The target is a tail fiber assembly protein.

Target sequence: MKWNGDMWVDDPDAQRAKLVADATQHKTDLLNLADYKISILQDAVTYNLATDEESSMLESWRKFRVLVNRINENDPQNIIWPESPE

Starting minibinder sequence: SEIIRLIEEGLRILEELAERKKKYEIYFEMFTHQFNQLRRKLRKAKSEKERRKVYKQLRSLYKYMRSVIENALAQ

Predicted structure:
């Protein structure tokens, strides 16, 4: 909150910073999840153990990671979060 | 649709939280804006594939909204 000369009001810069921080954390969490899923699926593909479904899932997680990396967390009001493949 | 009903219910909860604690007003505004954009995309969708993509985005919005609400209620 800050003083506007007449009354205490919410601090818009502090409120915006909180939305940005929350979006940044959410983006980071999604990227960590994607990295984990990709590492497991890539191992299966690398050793020719992957099923067709696992190969398709790897592609889906890699596409998801690309989309999440492109999210602008500094504009949280306009974010459209992609759905994870699971 | 069930996901639309769930999001609307979540927005009502956030609106009530915002009336009690002003800090939740900006979350209510953000999620309302994002929801309205997705509803607009759903109305403009011309194929079943497009509609399914928008429903996936609605589910992602709900998951994030739910985590914000759950954190708020835990405090």

Every structure and every change in binding described here is computed, not measured.

## Mutant 1

Q: Is complex formation with the target favoured or disfavoured by the binder mutation p.Lys23Glu?

A: Favoured, by prediction, so this mutant becomes the baseline, the design to beat. Neither side chain at this helix 2 position contacts the target steadily. However, binder Glu25 no longer lies near the like-charged target Asp10, so the benefit may be indirect.

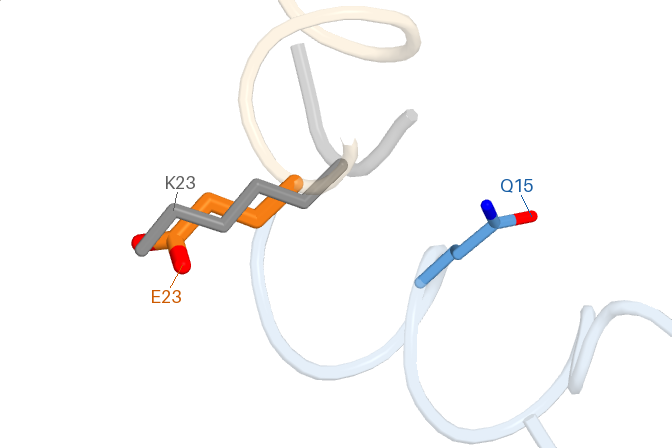
The p.Lys23Glu site, with the old side chain in gray, the new in orange and target Gln15 in blue. Dashes in these pictures mark polar contacts in a single prediction; the discussion ignores those that don't recur across predictions.

## Mutant 2

Q: Is the mutant carrying p.Ile26Met and p.Ser60Ala predicted to bind less well than the baseline?

A: Yes, weaker binding is predicted, and the baseline stands. In helix 2, Met26 keeps isoleucine's contacts with target Gln15 and Leu19 and reaches target Lys18, which binder Tyr27 stops touching. In helix 3, Ala60 rests against target Trp81 and Glu83 but lacks serine's hydrogen bonds to the backbone there. Either mutation could be responsible.

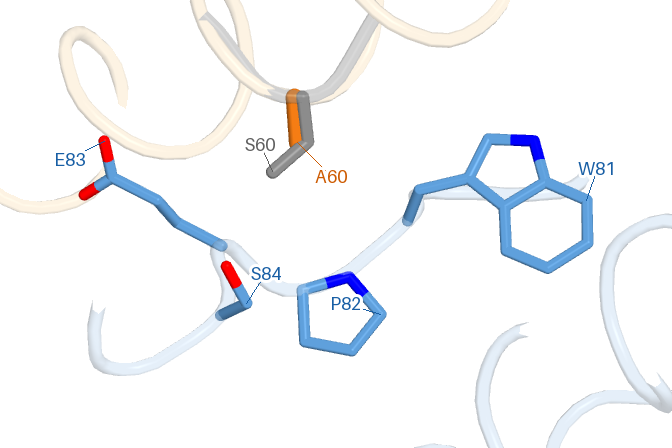
The p.Ser60Ala site with target Trp81, Pro82, Glu83 and Ser84.

## Mutant 3

Q: With p.Ile26Pro and p.Gln37Leu, would the binder be expected to hold the target more firmly?

A: Yes, far more firmly in the prediction, and both helix 2 mutations enter the baseline. Pro26 sits against target Gln15 and Leu19, as isoleucine does. Leu37 settles against target Asn78, which glutamine only grazes. Binder Lys63 gains a hydrogen bond to the target's Glu86 backbone, although binder Glu25 again approaches target Asp10. Proline's rigidity and leucine's closer fit may both help, but their shares are unknown.

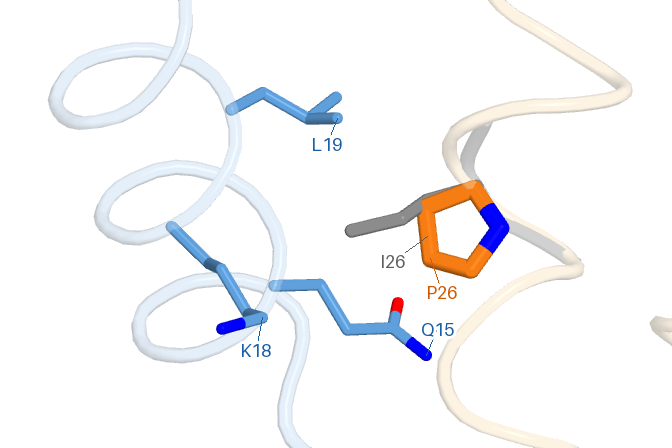
The p.Ile26Pro site with target Gln15, Lys18 and Leu19.

## Mutant 4

Q: Does p.Pro26Ala disrupt the binder's association with the target?

A: Yes, predicted association is severely disrupted, so Pro26 stays. The mutant cannot be placed reliably on the target. Alanine is smaller and leaves the backbone freer, so it may lose both the ring's fit against target Gln15 and Leu19 and the local shape that proline imposes.

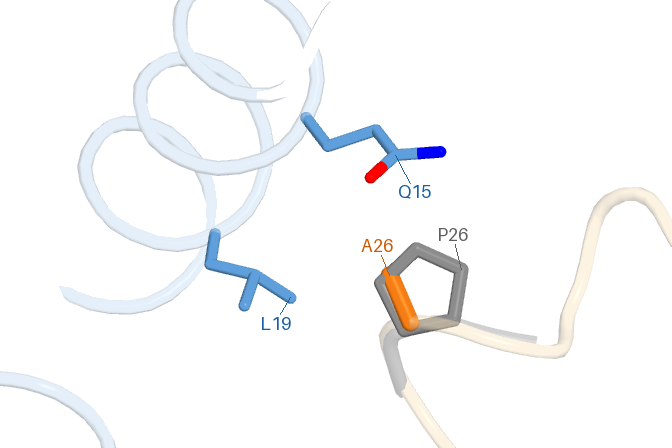
The p.Pro26Ala site with target Gln15 and Leu19.

## Mutant 5

Q: Good or bad for binding: p.Tyr27Glu with p.Ser60Pro?

A: Very bad, as modelled, and neither is kept. No dependable complex emerges. In the baseline, Tyr27 of helix 2 lies across target Lys18, Leu19 and Asp22 and hydrogen-bonds to that aspartate, which glutamate would probably repel. Proline removes Ser60's hydrogen bonds to the target backbone and may distort helix 3. Either change might suffice.

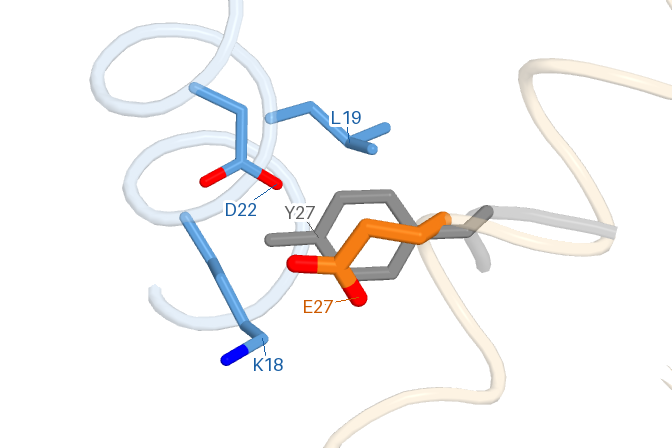
The p.Tyr27Glu site with target Lys18, Leu19 and Asp22.

## Mutant 6

Q: Which label fits p.Lys22Arg with p.Tyr27Ser: beneficial, detrimental or neutral?

A: Strongly detrimental to predicted binding, so the baseline is unchanged. Arg22, in helix 2, preserves lysine's salt bridge to target Asp10 and also touches target Met1. Ser27 still hydrogen-bonds to target Asp22 but gives up the ring's packing. Despite new contacts elsewhere, binder Met30 leaves target Pro76, and binder His33 leaves target Gln77 and Asn78. A hydroxyl alone seems a poor substitute for tyrosine, though arginine may share the blame.

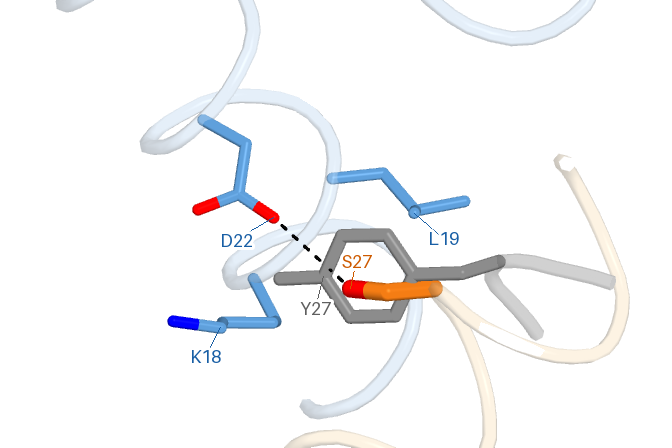
The p.Tyr27Ser site with target Lys18, Leu19 and Asp22.

## Mutant 7

Q: Is complex formation favoured or disfavoured by p.Tyr27Asp?

A: Heavily disfavoured in the computation, and Tyr27 remains. The bound arrangement is uncertain, but this time the loss traces to position 27 alone. Aspartate presumably fails to cover target Lys18 and Leu19 while bringing a negative charge towards target Asp22.

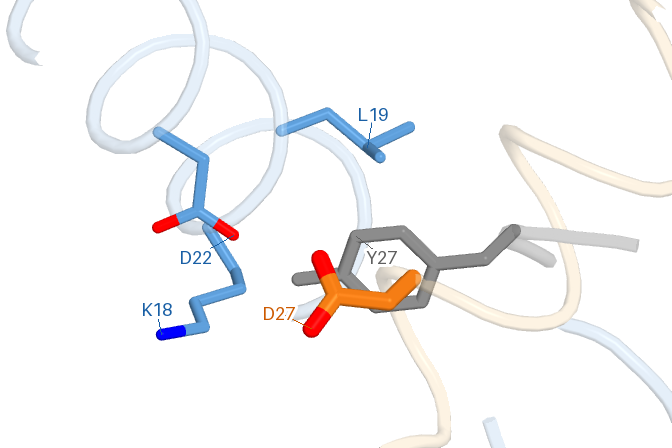
The p.Tyr27Asp site with target Lys18, Leu19 and Asp22.

## Mutant 8

Q: Is the mutant carrying p.His33Asn and p.Lys41Leu expected to bind less well than the baseline?

A: Yes, much weaker binding is expected, and the pair is dropped. In the baseline's helix 2, His33 touches target Gln77 and hydrogen-bonds to target Asn78, while Lys41 leans on target Ile80, presumably through its long carbon chain. The mutant yields no trustworthy complex, so contacts cannot show which mutation does the harm.

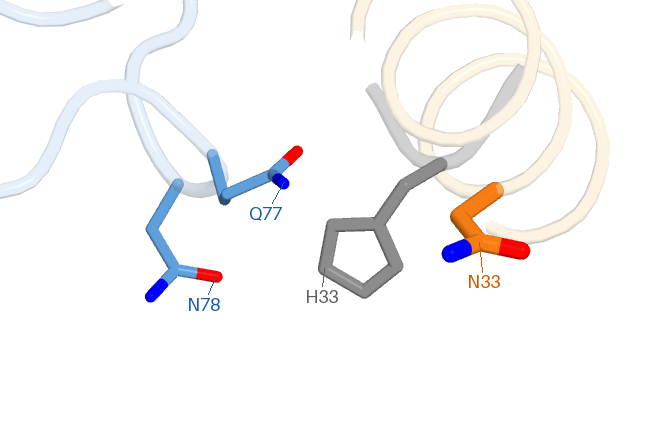
The p.His33Asn site with target Gln77 and Asn78.

## Mutant 9

Q: Given p.Lys21Asn and p.Asn71Arg, would the modelled binder grip the target more firmly?

A: Yes, a firmer grip is predicted, and both are carried forward. Position 21, in a loop, has no lasting target contact before or after. In helix 3, Arg71 forms a salt bridge with target Asp22, where the shorter, neutral asparagine has no steady partner. Binder Glu23 also pairs with target Lys18. These complementary charges plausibly explain the gain, though neither mutation is tested alone.

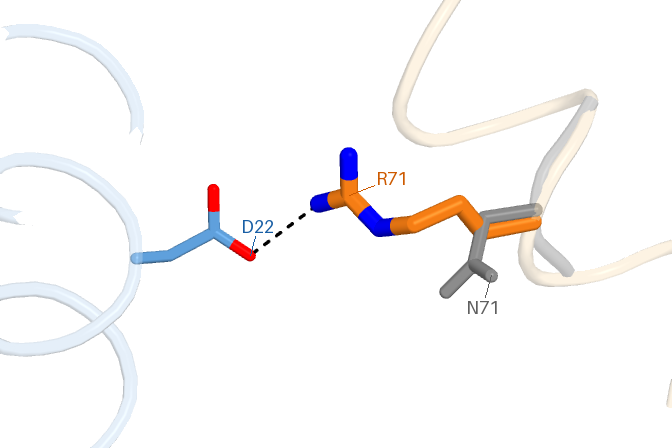
The p.Asn71Arg site with target Asp22.

## Mutant 10

Q: Do p.Glu23Trp and p.Leu37Lys disrupt association with the target?

A: Yes, modelled association suffers greatly, and the baseline holds. Trp23 still touches target Lys18 but cannot reproduce glutamate's salt bridge. Lys37 abandons leucine's contact with target Asn78 for target Ile80, which binder Lys41 no longer touches. The lost charge pair and the rearranged packing are both possible causes.

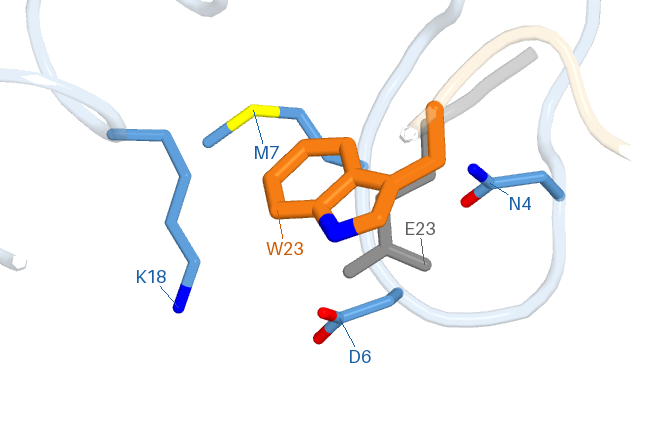
The p.Glu23Trp site with target Asn4, Asp6, Met7 and Lys18.

## Mutant 11

Q: Good or bad for binding: p.His33Tyr with p.Lys56Thr?

A: Very bad, according to the prediction, and both are discarded. Tyr33 retains histidine's contacts with target Gln77 and Asn78, and Thr56 in helix 3 touches target Glu83 as lysine does. Binder Lys41 loses target Ile80, while binder Gln34 and Arg59 gain contacts. These shifts do not readily explain so large a drop.

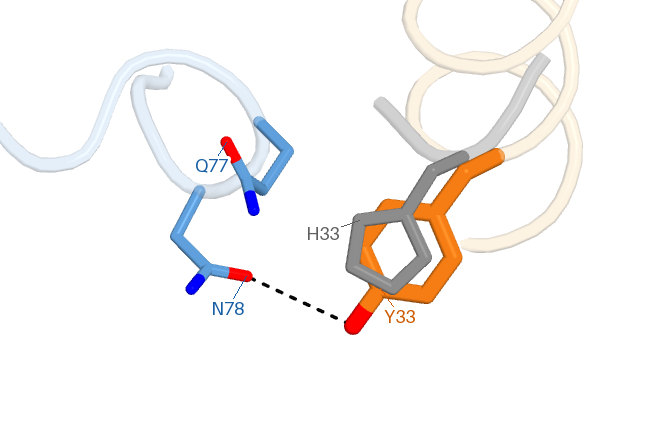
The p.His33Tyr site with target Gln77 and Asn78.

## Mutant 12

Q: Is p.Gln34Asp best labelled beneficial, detrimental or neutral?

A: Highly detrimental to computed binding, so Gln34 stays. Its amide reaches from helix 2 to hydrogen-bond with the backbone of target Pro76. The mutant has no convincing bound position, probably because aspartate is shorter, negatively charged and unable to donate a hydrogen bond to that carbonyl.

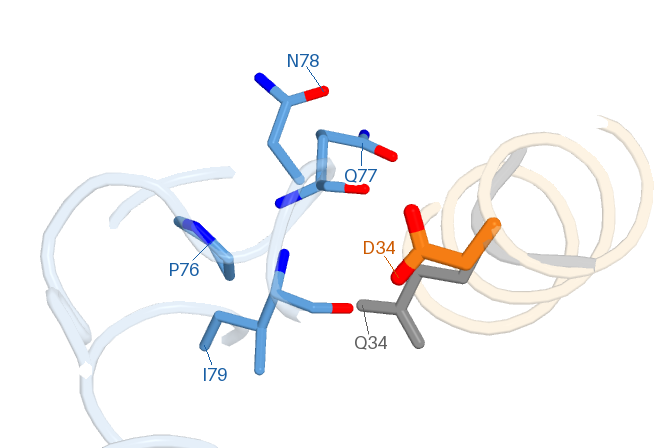
The p.Gln34Asp mutant laid onto the baseline's pose, with target Pro76, Gln77, Asn78 and Ile79.

## Mutant 13

Q: Is complex formation favoured or disfavoured by p.Tyr27Leu with p.Tyr64Asp?

A: Strongly disfavoured, by prediction, and both tyrosines remain. How this mutant would dock is unclear. Leu27 is hydrophobic but cannot hydrogen-bond to target Asp22. The baseline's Tyr64, in helix 3, bonds to that same aspartate and lies against target His26 and Trp81, so Asp64 likely trades packing for repulsion. The two effects cannot be separated.

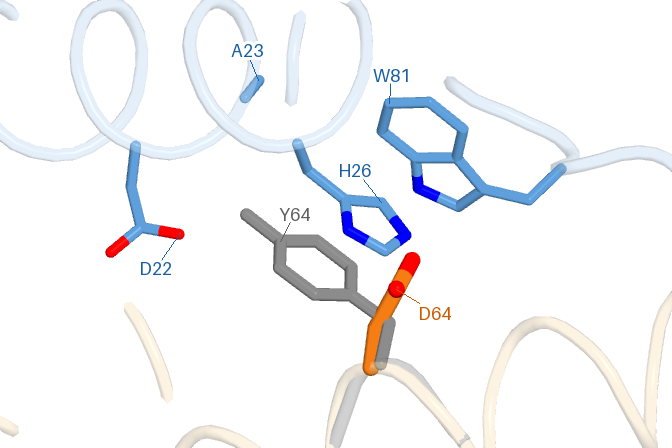
The p.Tyr64Asp site, with the mutant laid onto the baseline's pose beside target Asp22, Ala23, His26 and Trp81.

## Mutant 14

Q: Would the p.His33Asn mutant be predicted to bind less well than the baseline?

A: No, better binding is predicted, and Asn33 joins the baseline. It keeps histidine's contacts with target Gln77 and Asn78 and adds a hydrogen bond to the Gln77 backbone, suggesting that the compact amide fits better. Binder Gln34 now touches target Ile79 and hydrogen-bonds to target Trp81, and binder Lys56 forms a salt bridge with target Glu83. This casts suspicion on p.Lys41Leu in mutant 8, although the baselines differ.

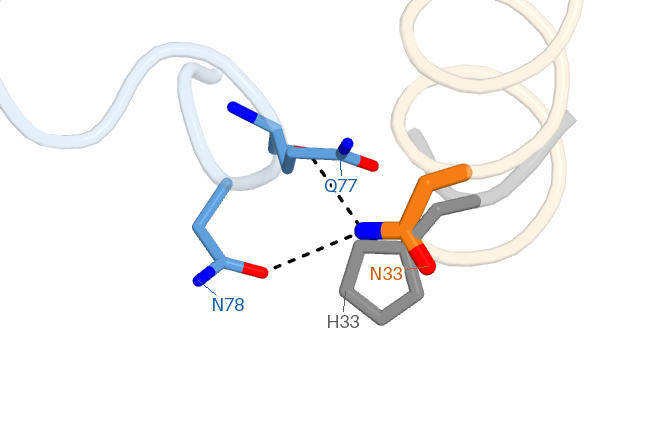
The p.His33Asn site with target Gln77 and Asn78.

## Mutant 15

Q: Would p.Ser60Ala be expected to make the binder hold on more firmly?

A: No, it is expected to hold about as firmly as before, and Ser60 is retained. Alanine loses the hydrogen bonds to the backbone of target Pro82 and Ser84 but touches target Trp81 and Glu83. Binder Arg59 takes over Lys56's salt bridge, and binder Gln34 loses its newest contacts. Gains may offset losses. The result also makes p.Ile26Met the likelier cause of mutant 2's decline.

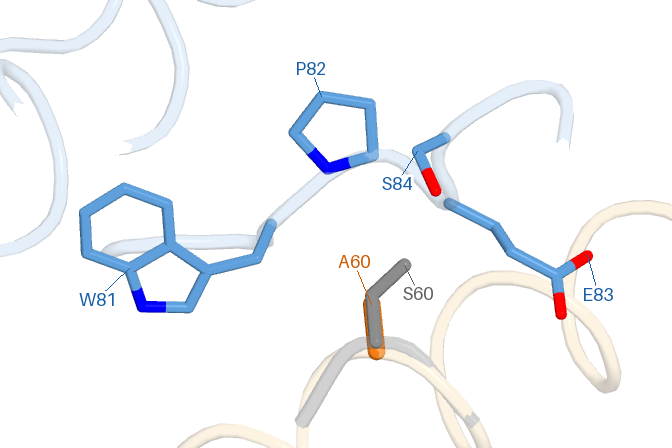
The p.Ser60Ala site with target Trp81, Pro82, Glu83 and Ser84.

## Mutant 16

Q: Does p.Gln57Asn disrupt association with the target?

A: No, predicted association is essentially unaffected, and the baseline keeps Gln57. The shorter amide in helix 3 still meets target Ile80 and adds a hydrogen bond to the target's Trp81 backbone. Binder Arg59 replaces Lys56 in the salt bridge to target Glu83, and binder Lys63 loses its bond to target Glu86. The exchanges appear to cancel.

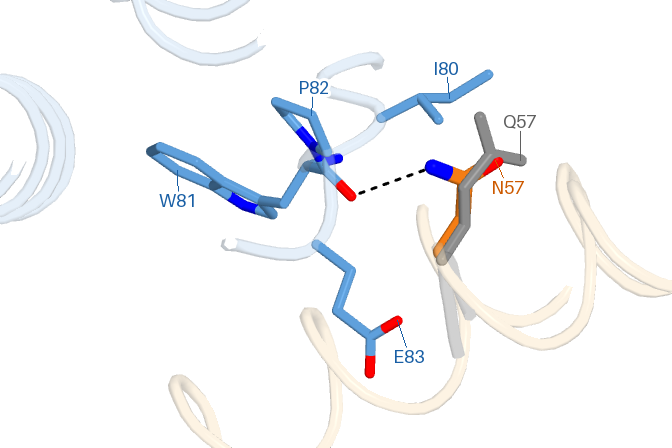
The p.Gln57Asn site with target Ile80, Trp81, Pro82 and Glu83.

## Mutant 17

Q: Good or bad for binding: p.Pro26Met with p.Asn33His?

A: Bad, as computed, and neither is adopted. Met26 adds target Lys18 to proline's contacts, and target Asp10 now pairs with binder Lys22 instead of lying near binder Glu25. However, His33 lacks asparagine's bond to the target's Gln77 backbone, and binder Gln34 loses target Ile79 and Trp81. Undoing mutant 14 probably contributes, while methionine's own effect is unresolved.

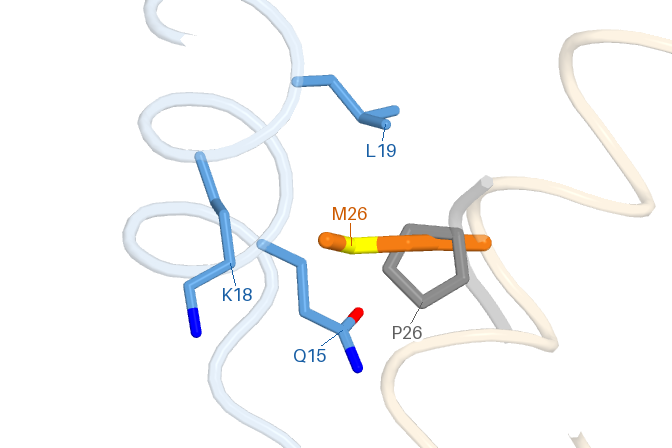
The p.Pro26Met site with target Gln15, Lys18 and Leu19.

## The final design

The best design is mutant 14, predicted to bind far better than the starting sequence. It carries p.Lys21Asn, p.Lys23Glu, p.Ile26Pro, p.His33Asn, p.Gln37Leu and p.Asn71Arg.

Final sequence: SEIIRLIEEGLRILEELAERNKEYEPYFEMFTNQFNLLRRKLRKAKSEKERRKVYKQLRSLYKYMRSVIERALAQ

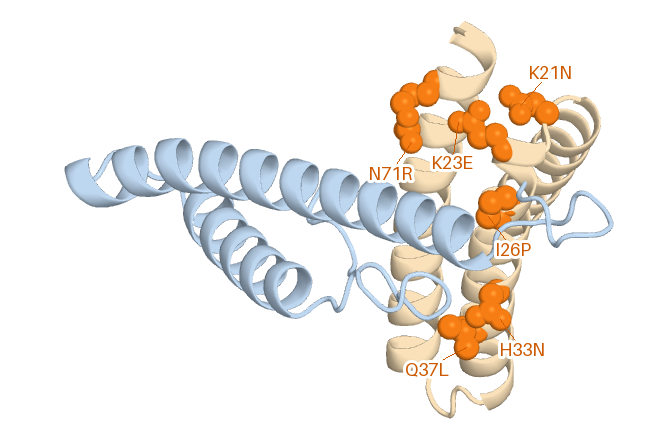
The final complex, with the target in pale blue, the binder in pale orange and side chains that differ from the start as orange spheres.

The predictions favour a binder whose helices 2 and 3 engage both the target's helix from Gln15 to His26 and its loop from Pro76 to Glu86. Against the helix, they favour binder Pro26 on target Gln15 and Leu19, and binder Tyr27, which supplies both an aromatic surface and a hydrogen bond to target Asp22. Binder Tyr64 and the positive Arg71 also engage that aspartate, though their support comes from paired mutations. At binder position 23, near target Lys18, glutamate is preferred to lysine.

Along the loop, the predictions favour amides that can bond to the target backbone, as binder Asn33 and Gln34 do. Binder Met30, Leu37, Leu38 and Lys41 provide packing, though none is tested alone. Binder positions 57 and 60 are more forgiving, tolerating asparagine and alanine respectively.

The changes to avoid in the binder are aspartate at 27 or 34 and alanine at 26. Paired mutations also warn, less conclusively, against other replacements of Tyr27, and against Trp23, Met26, Tyr33, Lys37, Leu41, Thr56, Pro60 and Asp64.